The target is FliW, a flagellar assembly factor from Bacillaceae. Its binding site consists mostly of loops, with some strand and helix residues.

Target sequence: MHIETKYHGTVTVTNEQCLQFNNGIPSFEEEKTFALLPFGEEATPFYILQSTNEPGLAFVVMTPFTFFPDYEAKLSDQTVEDLAIADPAEVQLLVILTLKDTLQASTANLRGPIVVNTRTREAKQIALTETDYHTRHPLEAAQPAGQKGE

The starting binder is an antibody Fv: VH: QVQLQESGPGLVKPSETLSLTCTVSGGGDKIYSLSWIRQPPGKGLEWIGYIFFLGLINYNPSLKSRVTISVDTAKNQFSLNLNSVTAADTAVYYCARVSLYQDDTGIQYEIMSVWGQGTPVTVSS VL: DIVMTQSPLSLPVTPGEPASMSCRSSQSLVASSGINYVDWYLQKPGQSPQLLIYLNSNRFSGVSDRFSGSGSGTNFTLKISRVEAEDVGVYYCMQNLRTHYTFGPGTKVDIK

Predicted structure:
Amino acid sequence: MHIETKYHGTVTVTNEQCLQFNNGIPSFEEEKTFALLPFGEEATPFYILQSTNEPGLAFVVMTPFTFFPDYEAKLSDQTVEDLAIADPAEVQLLVILTLKDTLQASTANLRGPIVVNTRTREAKQIALTETDYHTRHPLEAAQPAGQKGE
Amino acid sequence: QVQLQESGPGLVKPSETLSLTCTVSGGGDKIYSLSWIRQPPGKGLEWIGYIFFLGLINYNPSLKSRVTISVDTAKNQFSLNLNSVTAADTAVYYCARVSLYQDDTGIQYEIMSVWGQGTPVTVSS
Amino acid sequence: DIVMTQSPLSLPVTPGEPASMSCRSSQSLVASSGINYVDWYLQKPGQSPQLLIYLNSNRFSGVSDRFSGSGSGTNFTLKISRVEAEDVGVYYCMQNLRTHYTFGPGTKVDIK
């Protein structure tokens, strides 16, 4: 289908690029379908989670393990049931970024990951409990030495 | 306080390539996102394209076949190339910093917060 | 393409008086959240554009409270509550809903 996007202009997306959020995302509960678009032409851990209906609604997301190799998201039984997860290999995690004018000032929401069932293409943003993770983990603090100011 | 300055040849012959750079000075932080805009004499503004967060590049569809935007990340220097120019490409060319803001819901807003002084380019045989 | 139009194209003003100008879009710029994705720029004579208003109603840093933006959907208004001589220039609206960004043709404000 053709969609209008915040950052990529008009694009054609396939069903495999779309994620179904049956209850939307917190604060955007009426937005059920998002396309997961690569950030650019090069392979990076960054993606754009783009509403298929609201062109101005998009999030910058990433796979967390590149910057946070020890990241863990313990899924509740309810989350596993809601997403019909049958096998841990079906789970993909994404975290929403707050990008600032510099990468070192940017943060990741490690407490509120997006959980994707890669088999069903269903997704949900959850809130982790009983964790030291919070919503604004600096990318600078996670980077290897020598990448400051990038 | 970040300052932007466009530079390049002021005169370009038809069918040749227009090449401009945007040089960043002042401030302590690198620029990650930048737009190019042009303004023909006596006319309005036309967005050419941008580079978003050093990786996502997008162009005005009317120019897409002829334009390339790039960055030298080591120099924090942005470039615009426009191929096969005609008199219609005569304009003042601006670069502008794209600044990011986020509201409480997590939506980010992109604004062109700081503009360069502009560089006039004439396409003439 | 989202086409932006502005009226009037030329607006003569008297210092001390209010001024108002309109911007219209060919497509709705209001999101379901109620946010309107329109920005306003001023280009003073001989200068580059400068941001005045973002997202319809938010004044950018350092912009006088004499400027206000309003409207929703496809119809937007920029108001100057009391015109000063330094307000002379061309005012552009721009849609910031999606790429590629598009500007209106401008409203040229001049002192009578």
């Amino acid at each position: 289908m053709h969609i209008e996007t915040k950052y990529h202009g008009t694009v054609t997306v396939t069903n495999e690029q779309c994620l179904q959020f049956n209850n939307g995302i917190p604060s955007f509960e009426e937005e059920k379908t998002f396309a997961l678009l690569p950030f650019g032409e090069e392979a990076t851990p960054f993606y754009i989670l783009q509403s298929t209906n609201e062109p101005g609604l998009a999030f910058v997301v990433m796979t967390p393990f590149t910057f946070f190799p020890d990241y863990e998201a313990k899924l509740s039984d309810q989350t596993v049931e809601d997403l019909a997860i049958a096998d841990p290999a079906e789970v993909q995690l994404l975290v929403i970024l707050t990008l600032k004018d510099t990468l070192q000032a940017s943060t990741a929401n490690l407490r509120g990951p997006i959980v994707v069932n890669t088999r069903t293409r269903e997704a949900k943003q959850i809130a982790l409990t009983e964790t030291d993770y919070h919503t604004r983990h600096p990318l600078e603090a996670a980077q290897p030495a020598g990448q400051k100011g990038e | 306080q970040v300052q932007l300055q466009e530079s390049g040849p002021g005169l370009v012959k038809p069918s040749e390539t227009l090449s401009l750079t945007c040089t960043v000075s002042g401030g302590g932080d690198k620029i990650y996102s930048l737009s190019w805009i042009r303004q023909p004499p006596g006319k309005g503004l036309e967005w050419i394209g941008y580079i978003f967060f050093l990786g996502l590049i997008n162009y005005n569809p009317s120019l897409k076949s002829r334009v390339t935007i790039s960055v030298d990340t080591a120099k924090n220097q942005f470039s615009l190339n426009l191929n096969s120019v005609t008199a219609a490409d005569t304009a003042v060319y601006y670069c502008a910093r794209v600044s990011l803001y986020q509201d409480d819901t997590g939506i980010q807003y992109e604004i062109m917060s700081v503009w360069g002084q502009g560089t006039p380019v004439t396409v003439s045989s | 393409d989202i086409v932006m139009t502005q009226s009037p194209l030329s607006l003569p003003v008297t210092p001390g008086e209010p001024a108002s100008m309109s911007c219209r879009s060919s497509q709705s710029l209001v999101a379901s959240s109620g946010i309107n994705y329109v920005d306003w720029y001023l280009q003073k004579p001989g200068q580059s554009p400068q941001l005045l208003i973002y997202l319809n109603s938010n004044r950018f840093s350092g912009v006088s409270d004499r400027f206000s933006g309003s409207g929703s959907g496809t119809n937007f208004t920029l108001k100057i509550s009391r015109v000063e001589a330094e307000d002379v220039g061309v005012y552009y609206c721009m849609q910031n809903l999606r790429t590629h960004y598009t500007f209106g043709p401008g409203t040229k404000v001049d002192i009578k």

Numbering is sequential along each chain, not by an antibody scheme. Computation, not measurement, supplies the structures and decides whether each mutation strengthens, weakens or maintains binding.

## Design 1

What does heavy-chain K30->R/L56->N, in CDR-H1 and CDR-H2, do to the starting binder?

Result: Predicted binding is weaker. Leucine rests against target Y7, H8 and F39, whereas polar asparagine only grazes these rings. Arginine reaches target T102 and the pose shifts, so neither mutation can be blamed alone.

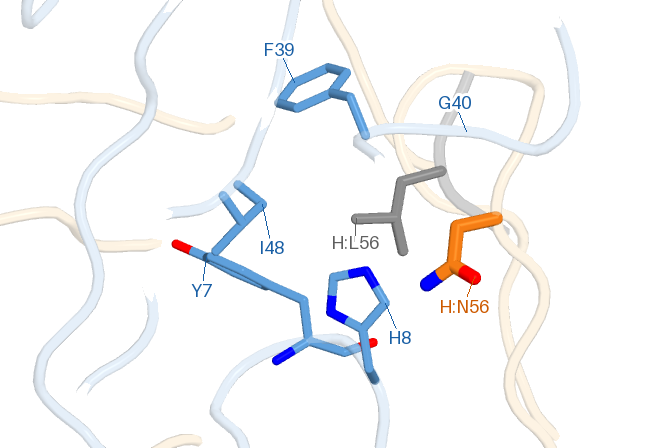
Heavy-chain L56->N, with the old side chain gray, the new one orange and target Y7, H8, F39, G40 and I48 blue. Dashes in these pictures mark polar contacts in a single prediction; the discussion ignores those that don't recur across predictions.

## Design 2

How does heavy-chain L56->Y fare at the same position?

Result: Predicted binding is far weaker. The complex cannot be modelled reliably, so no contacts explain the drop. Tyrosine may be too bulky for the space leucine fills.

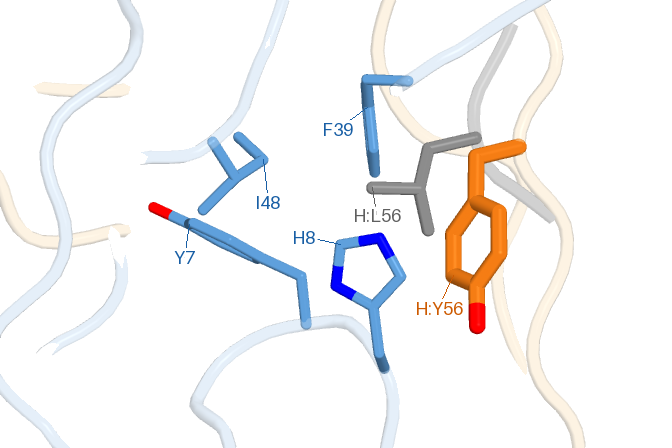
Heavy-chain L56->Y beside target Y7, H8, F39 and I48.

## Design 3

What follows from heavy-chain E110->W in CDR-H3?

Result: The mutation weakens predicted binding. Glutamate forms a salt bridge with target K6 and both touches and hydrogen-bonds to target Y7. Tryptophan holds no lasting contact, suggesting that bulk cannot replace this polar pairing.

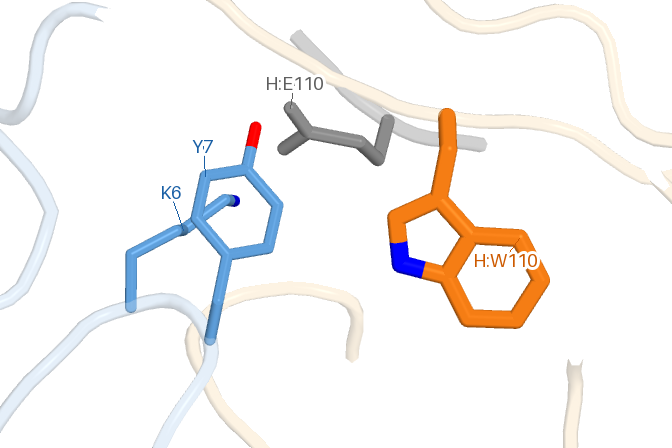
Heavy-chain E110->W beside target K6 and Y7.

## Design 4

What happens with light-chain L97->A in CDR-L3?

Result: Predicted binding becomes much weaker. Leucine lies against target P55, while alanine only brushes target K6, P55 and G56. Its methyl group is probably too short to cover this surface.

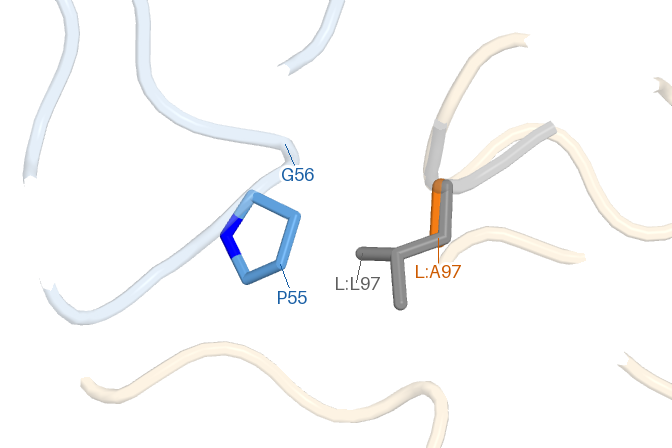
Light-chain L97->A near target P55 and G56.

## Design 5

How does heavy-chain Q102->N/light-chain Y37->P, in CDR-H3 and CDR-L1, compare?

Result: Predicted binding is stronger, and this becomes the running best. The shorter amide stays against target T98 but trades its hydrogen bond there for one to the target L99 backbone. Proline gives up tyrosine's contact with target G56, and light-chain S32 loses its hydrogen bonds to target E54. The new backbone bond may outweigh the losses, but neither mutation is tested alone.

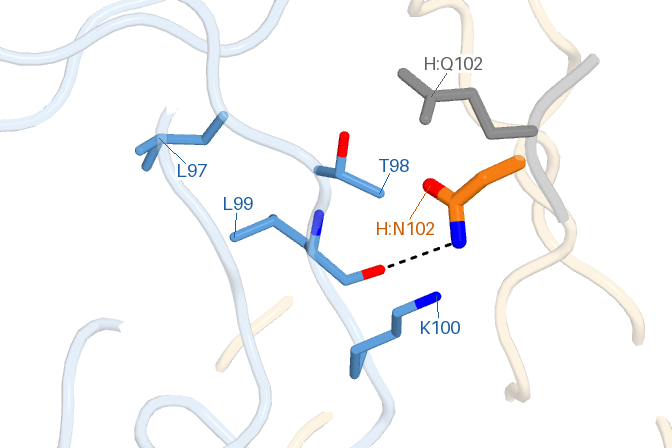
Heavy-chain Q102->N beside target L97, T98, L99 and K100.

## Design 6

What does heavy-chain Y32->I/light-chain L97->Q, in CDR-H1 and CDR-L3, do to this running best?

Result: The pair gives weaker predicted binding. Tyrosine leans on target T102 and L103 and hydrogen-bonds to target Q104; isoleucine keeps none of this. Glutamine only skims target G56, where leucine sat. Either loss could matter.

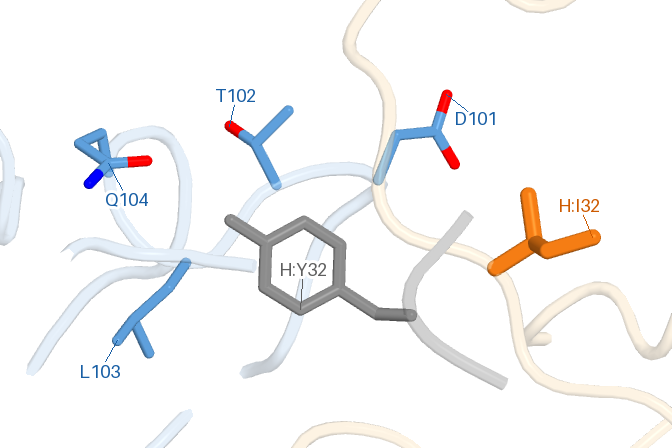
Heavy-chain Y32->I near target D101, T102, L103 and Q104.

## Design 7

What comes of heavy-chain F52->L in CDR-H2?

Result: Predicted binding weakens. Phenylalanine nestles among target Y7, F39 and L99, but leucine makes no stable contact. Both are hydrophobic, so the ring's reach and shape probably matter.

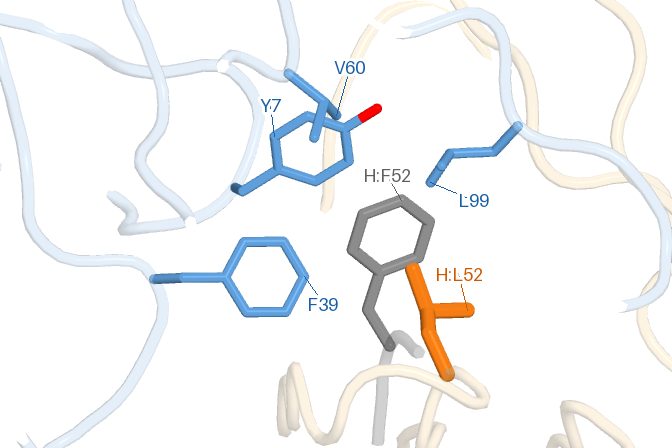
Heavy-chain F52->L with target Y7, F39, V60 and L99.

## Design 8

How does heavy-chain G55->M/Q108->Y, in CDR-H2 and CDR-H3, turn out?

Result: Predicted binding is weaker than for the running best. Methionine reaches target F39 and F46, while tyrosine keeps glutamine's contacts with target K6, T98 and L99 and adds hydrogen bonds. Those gains do not explain the outcome. The larger residues may disturb their neighbours, since heavy-chain Y32, F52 and N102 each lose some contact.

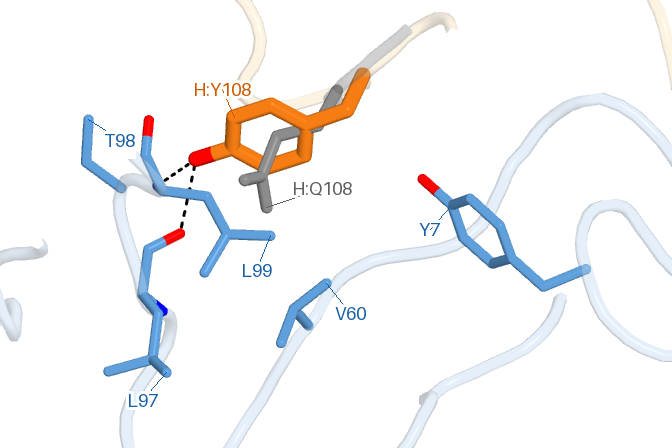
Heavy-chain Q108->Y with target Y7, V60, L97, T98 and L99.

## Design 9

What happens with heavy-chain L100->Q/light-chain T99->S, in CDR-H3 and CDR-L3?

Result: Stronger predicted binding makes this the running best. Glutamine retains leucine's contact with target L99 and backbone hydrogen bond to target D101, and also meets target K100. Serine keeps the backbone pairing with target K6 and contact with target Y7, but drops threonine's other hydrogen bonds. Heavy-chain E110 regains its hydrogen bond to target Y7. A polar amide may suit the charged target loop, though the credit cannot be divided.

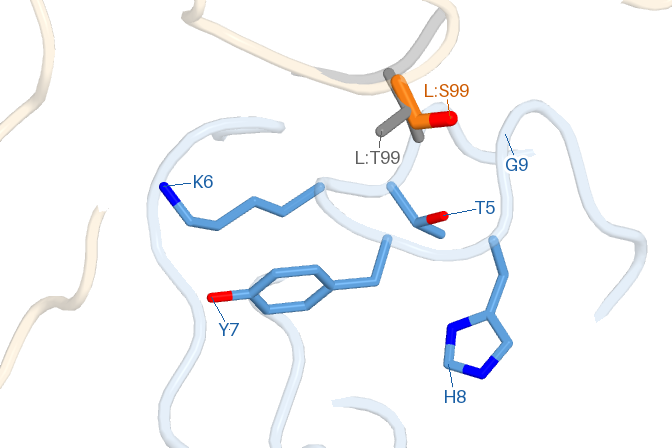
Light-chain T99->S along target T5, K6, Y7, H8 and G9.

## Design 10

What is the effect of light-chain A31->V in CDR-L1?

Result: Predicted binding is stronger, and the mutation joins the running best. Alanine has no persistent contact, and valine only grazes target E54 and G56. However, light-chain S32 recovers its hydrogen bonds to target E54, and light-chain S33 meets target F28. The branched side chain probably helps indirectly, by positioning its loop.

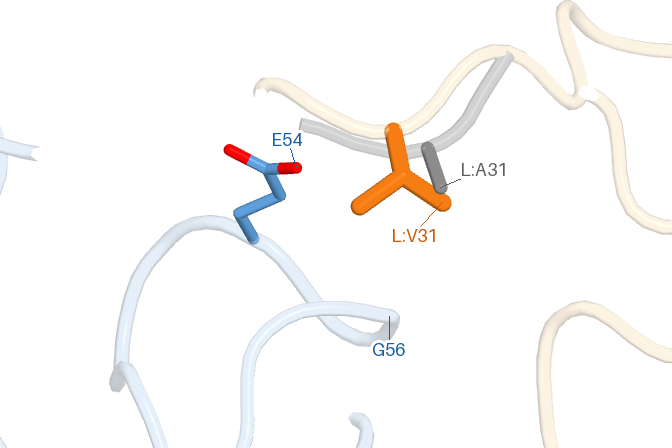
Light-chain A31->V near target E54 and G56.

## Design 11

How does heavy-chain K30->E/I107->P, in CDR-H1 and CDR-H3, fare?

Result: Far weaker predicted binding follows. Glutamate settles against target T102, and proline keeps isoleucine's contacts with target F28 and L57, so the local contacts offer no explanation. Elsewhere, heavy-chain Y32, F52 and T105 part from target T102, Y7 and F28, respectively. Proline may distort its loop, or target D101 may repel the new negative charge.

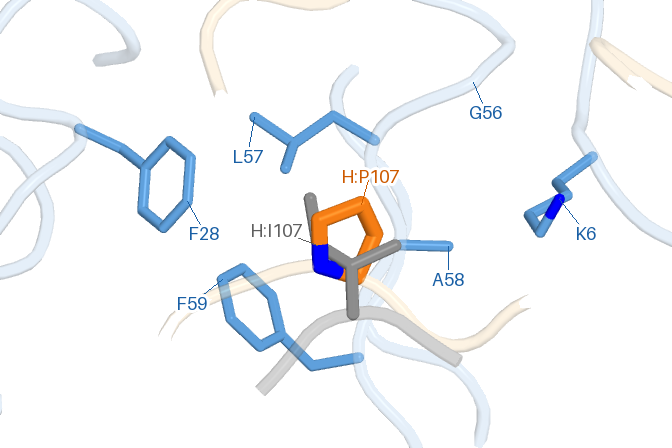
Heavy-chain I107->P with target K6, F28, G56, L57, A58 and F59.

## Design 12

What does heavy-chain T105->S do in CDR-H3?

Result: Predicted binding is essentially unchanged, and the running best keeps threonine. Both residues touch target F28, so threonine's extra methyl group seems dispensable.

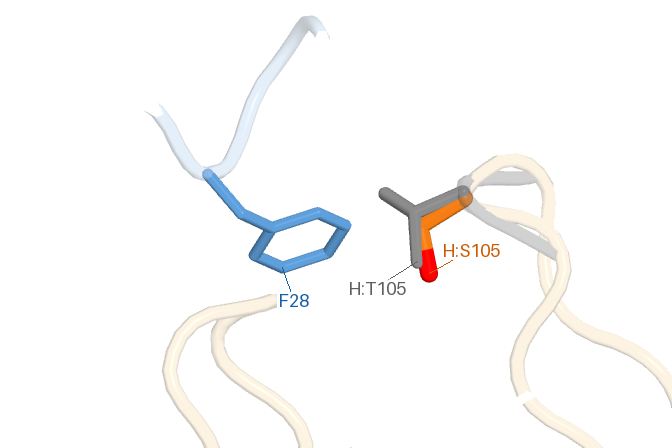
Heavy-chain T105->S beside target F28.

## Design 13

What comes of heavy-chain G55->S/Q108->L?

Result: Predicted binding is weaker. Serine meets target F39, while neighbouring heavy-chain L56 loses target H8. Leucine touches target V60 and L99, but gives up target T98 and cannot make glutamine's side-chain hydrogen bond to the target L99 backbone. Either mutation could contribute.

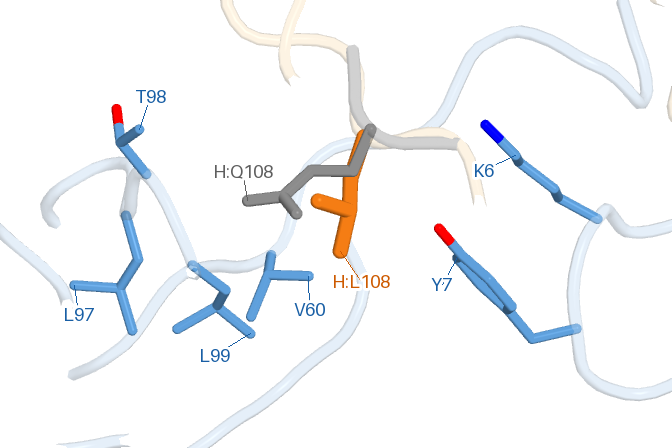
Heavy-chain Q108->L with target K6, Y7, V60, L97, T98 and L99.

## Design 14

How does the combination heavy-chain T105->S/Q108->L compare?

Result: It makes predicted binding much weaker. Serine still touches target F28, but leucine again loses target T98 and the bond to the target L99 backbone. Heavy-chain Y32, F52 and F53 also shed contacts. Because the serine mutation is neutral alone, the likely cause is leucine or its combination with serine.

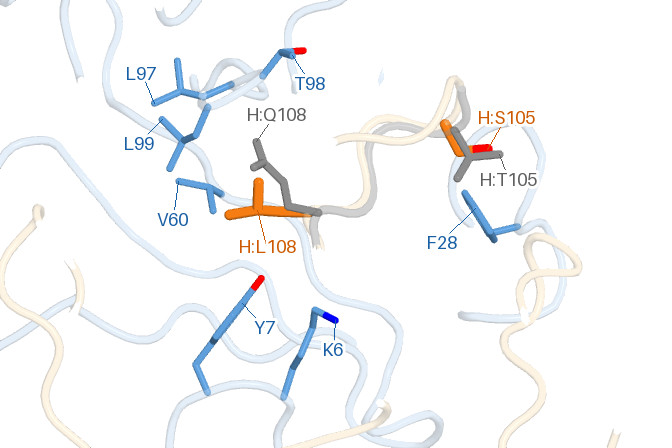
Heavy-chain T105->S/Q108->L with target residues including K6, Y7, F28, T98 and L99.

## Design 15

What happens with heavy-chain Q108->L/Y109->W, adjacent in CDR-H3?

Result: Predicted binding comes out weaker. Tryptophan lies against target K6 and G56, where tyrosine only brushed K6. Leucine once more lacks glutamine's hold on target T98 and the L99 backbone, a loss the larger ring may not offset.

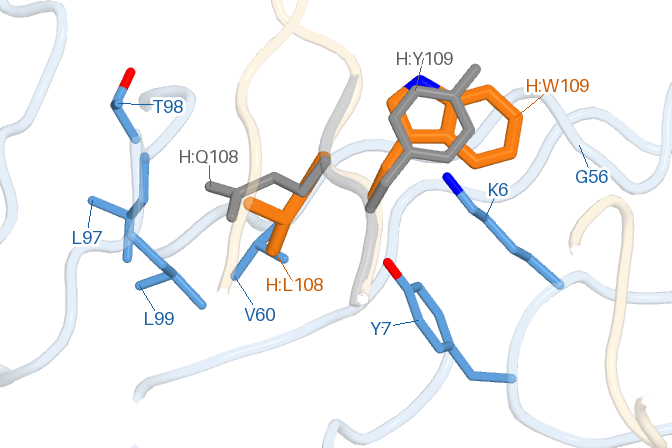
Heavy-chain Q108->L/Y109->W with target residues including K6, Y7, G56, T98 and L99.

## The overall best

Design 10 is the overall best, with far stronger predicted binding than the start and a confidently modelled interface. It carries heavy-chain L100->Q/Q102->N and light-chain A31->V/Y37->P/T99->S.

Its sequence: VH: QVQLQESGPGLVKPSETLSLTCTVSGGGDKIYSLSWIRQPPGKGLEWIGYIFFLGLINYNPSLKSRVTISVDTAKNQFSLNLNSVTAADTAVYYCARVSQYNDDTGIQYEIMSVWGQGTPVTVSS VL: DIVMTQSPLSLPVTPGEPASMSCRSSQSLVVSSGINPVDWYLQKPGQSPQLLIYLNSNRFSGVSDRFSGSGSGTNFTLKISRVEAEDVGVYYCMQNLRSHYTFGPGTKVDIK

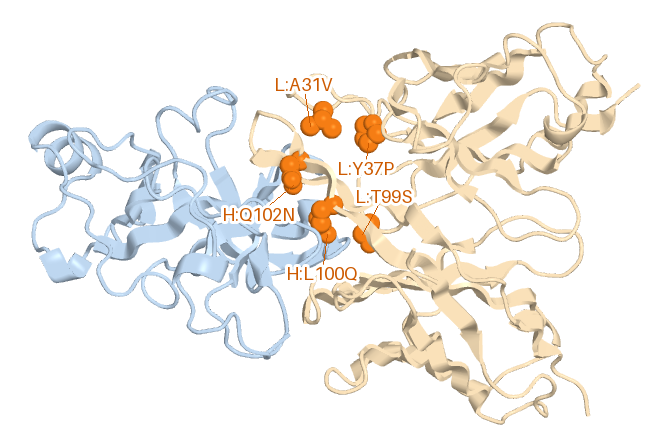
The final complex, with the target pale blue, the binder pale orange and side chains that differ from the start as orange spheres.

## What FliW wants from a binder

Around target Y7, H8 and F39, the predictions favor closely fitted hydrophobic side chains: an aromatic ring at heavy-chain 52 and leucine at heavy-chain 56. They also favor glutamate at heavy-chain 110, near target K6 and Y7, and leucine at light-chain 97, over target P55 and G56. Valine at light-chain 31 appears to support its neighbours' contacts, while heavy-chain 105 accepts threonine or serine.

Along target T98 to Q104, the evidence comes from paired mutations and is less certain. Here the predictions favor side chains that combine surface contact with hydrogen-bonding ability: heavy-chain Y32, Q100, N102 and Q108. Every design replacing heavy-chain Q108 has weaker predicted binding, even when tyrosine preserves its hydrogen bonds, so size probably matters alongside polarity.

The predictions disfavor shrinking heavy-chain F52 or light-chain L97, placing bulky rings at heavy-chain 56 or 110, and combining an acid at heavy-chain 30 with proline at heavy-chain 107. They give little reason to add local contacts at the expense of established ones elsewhere.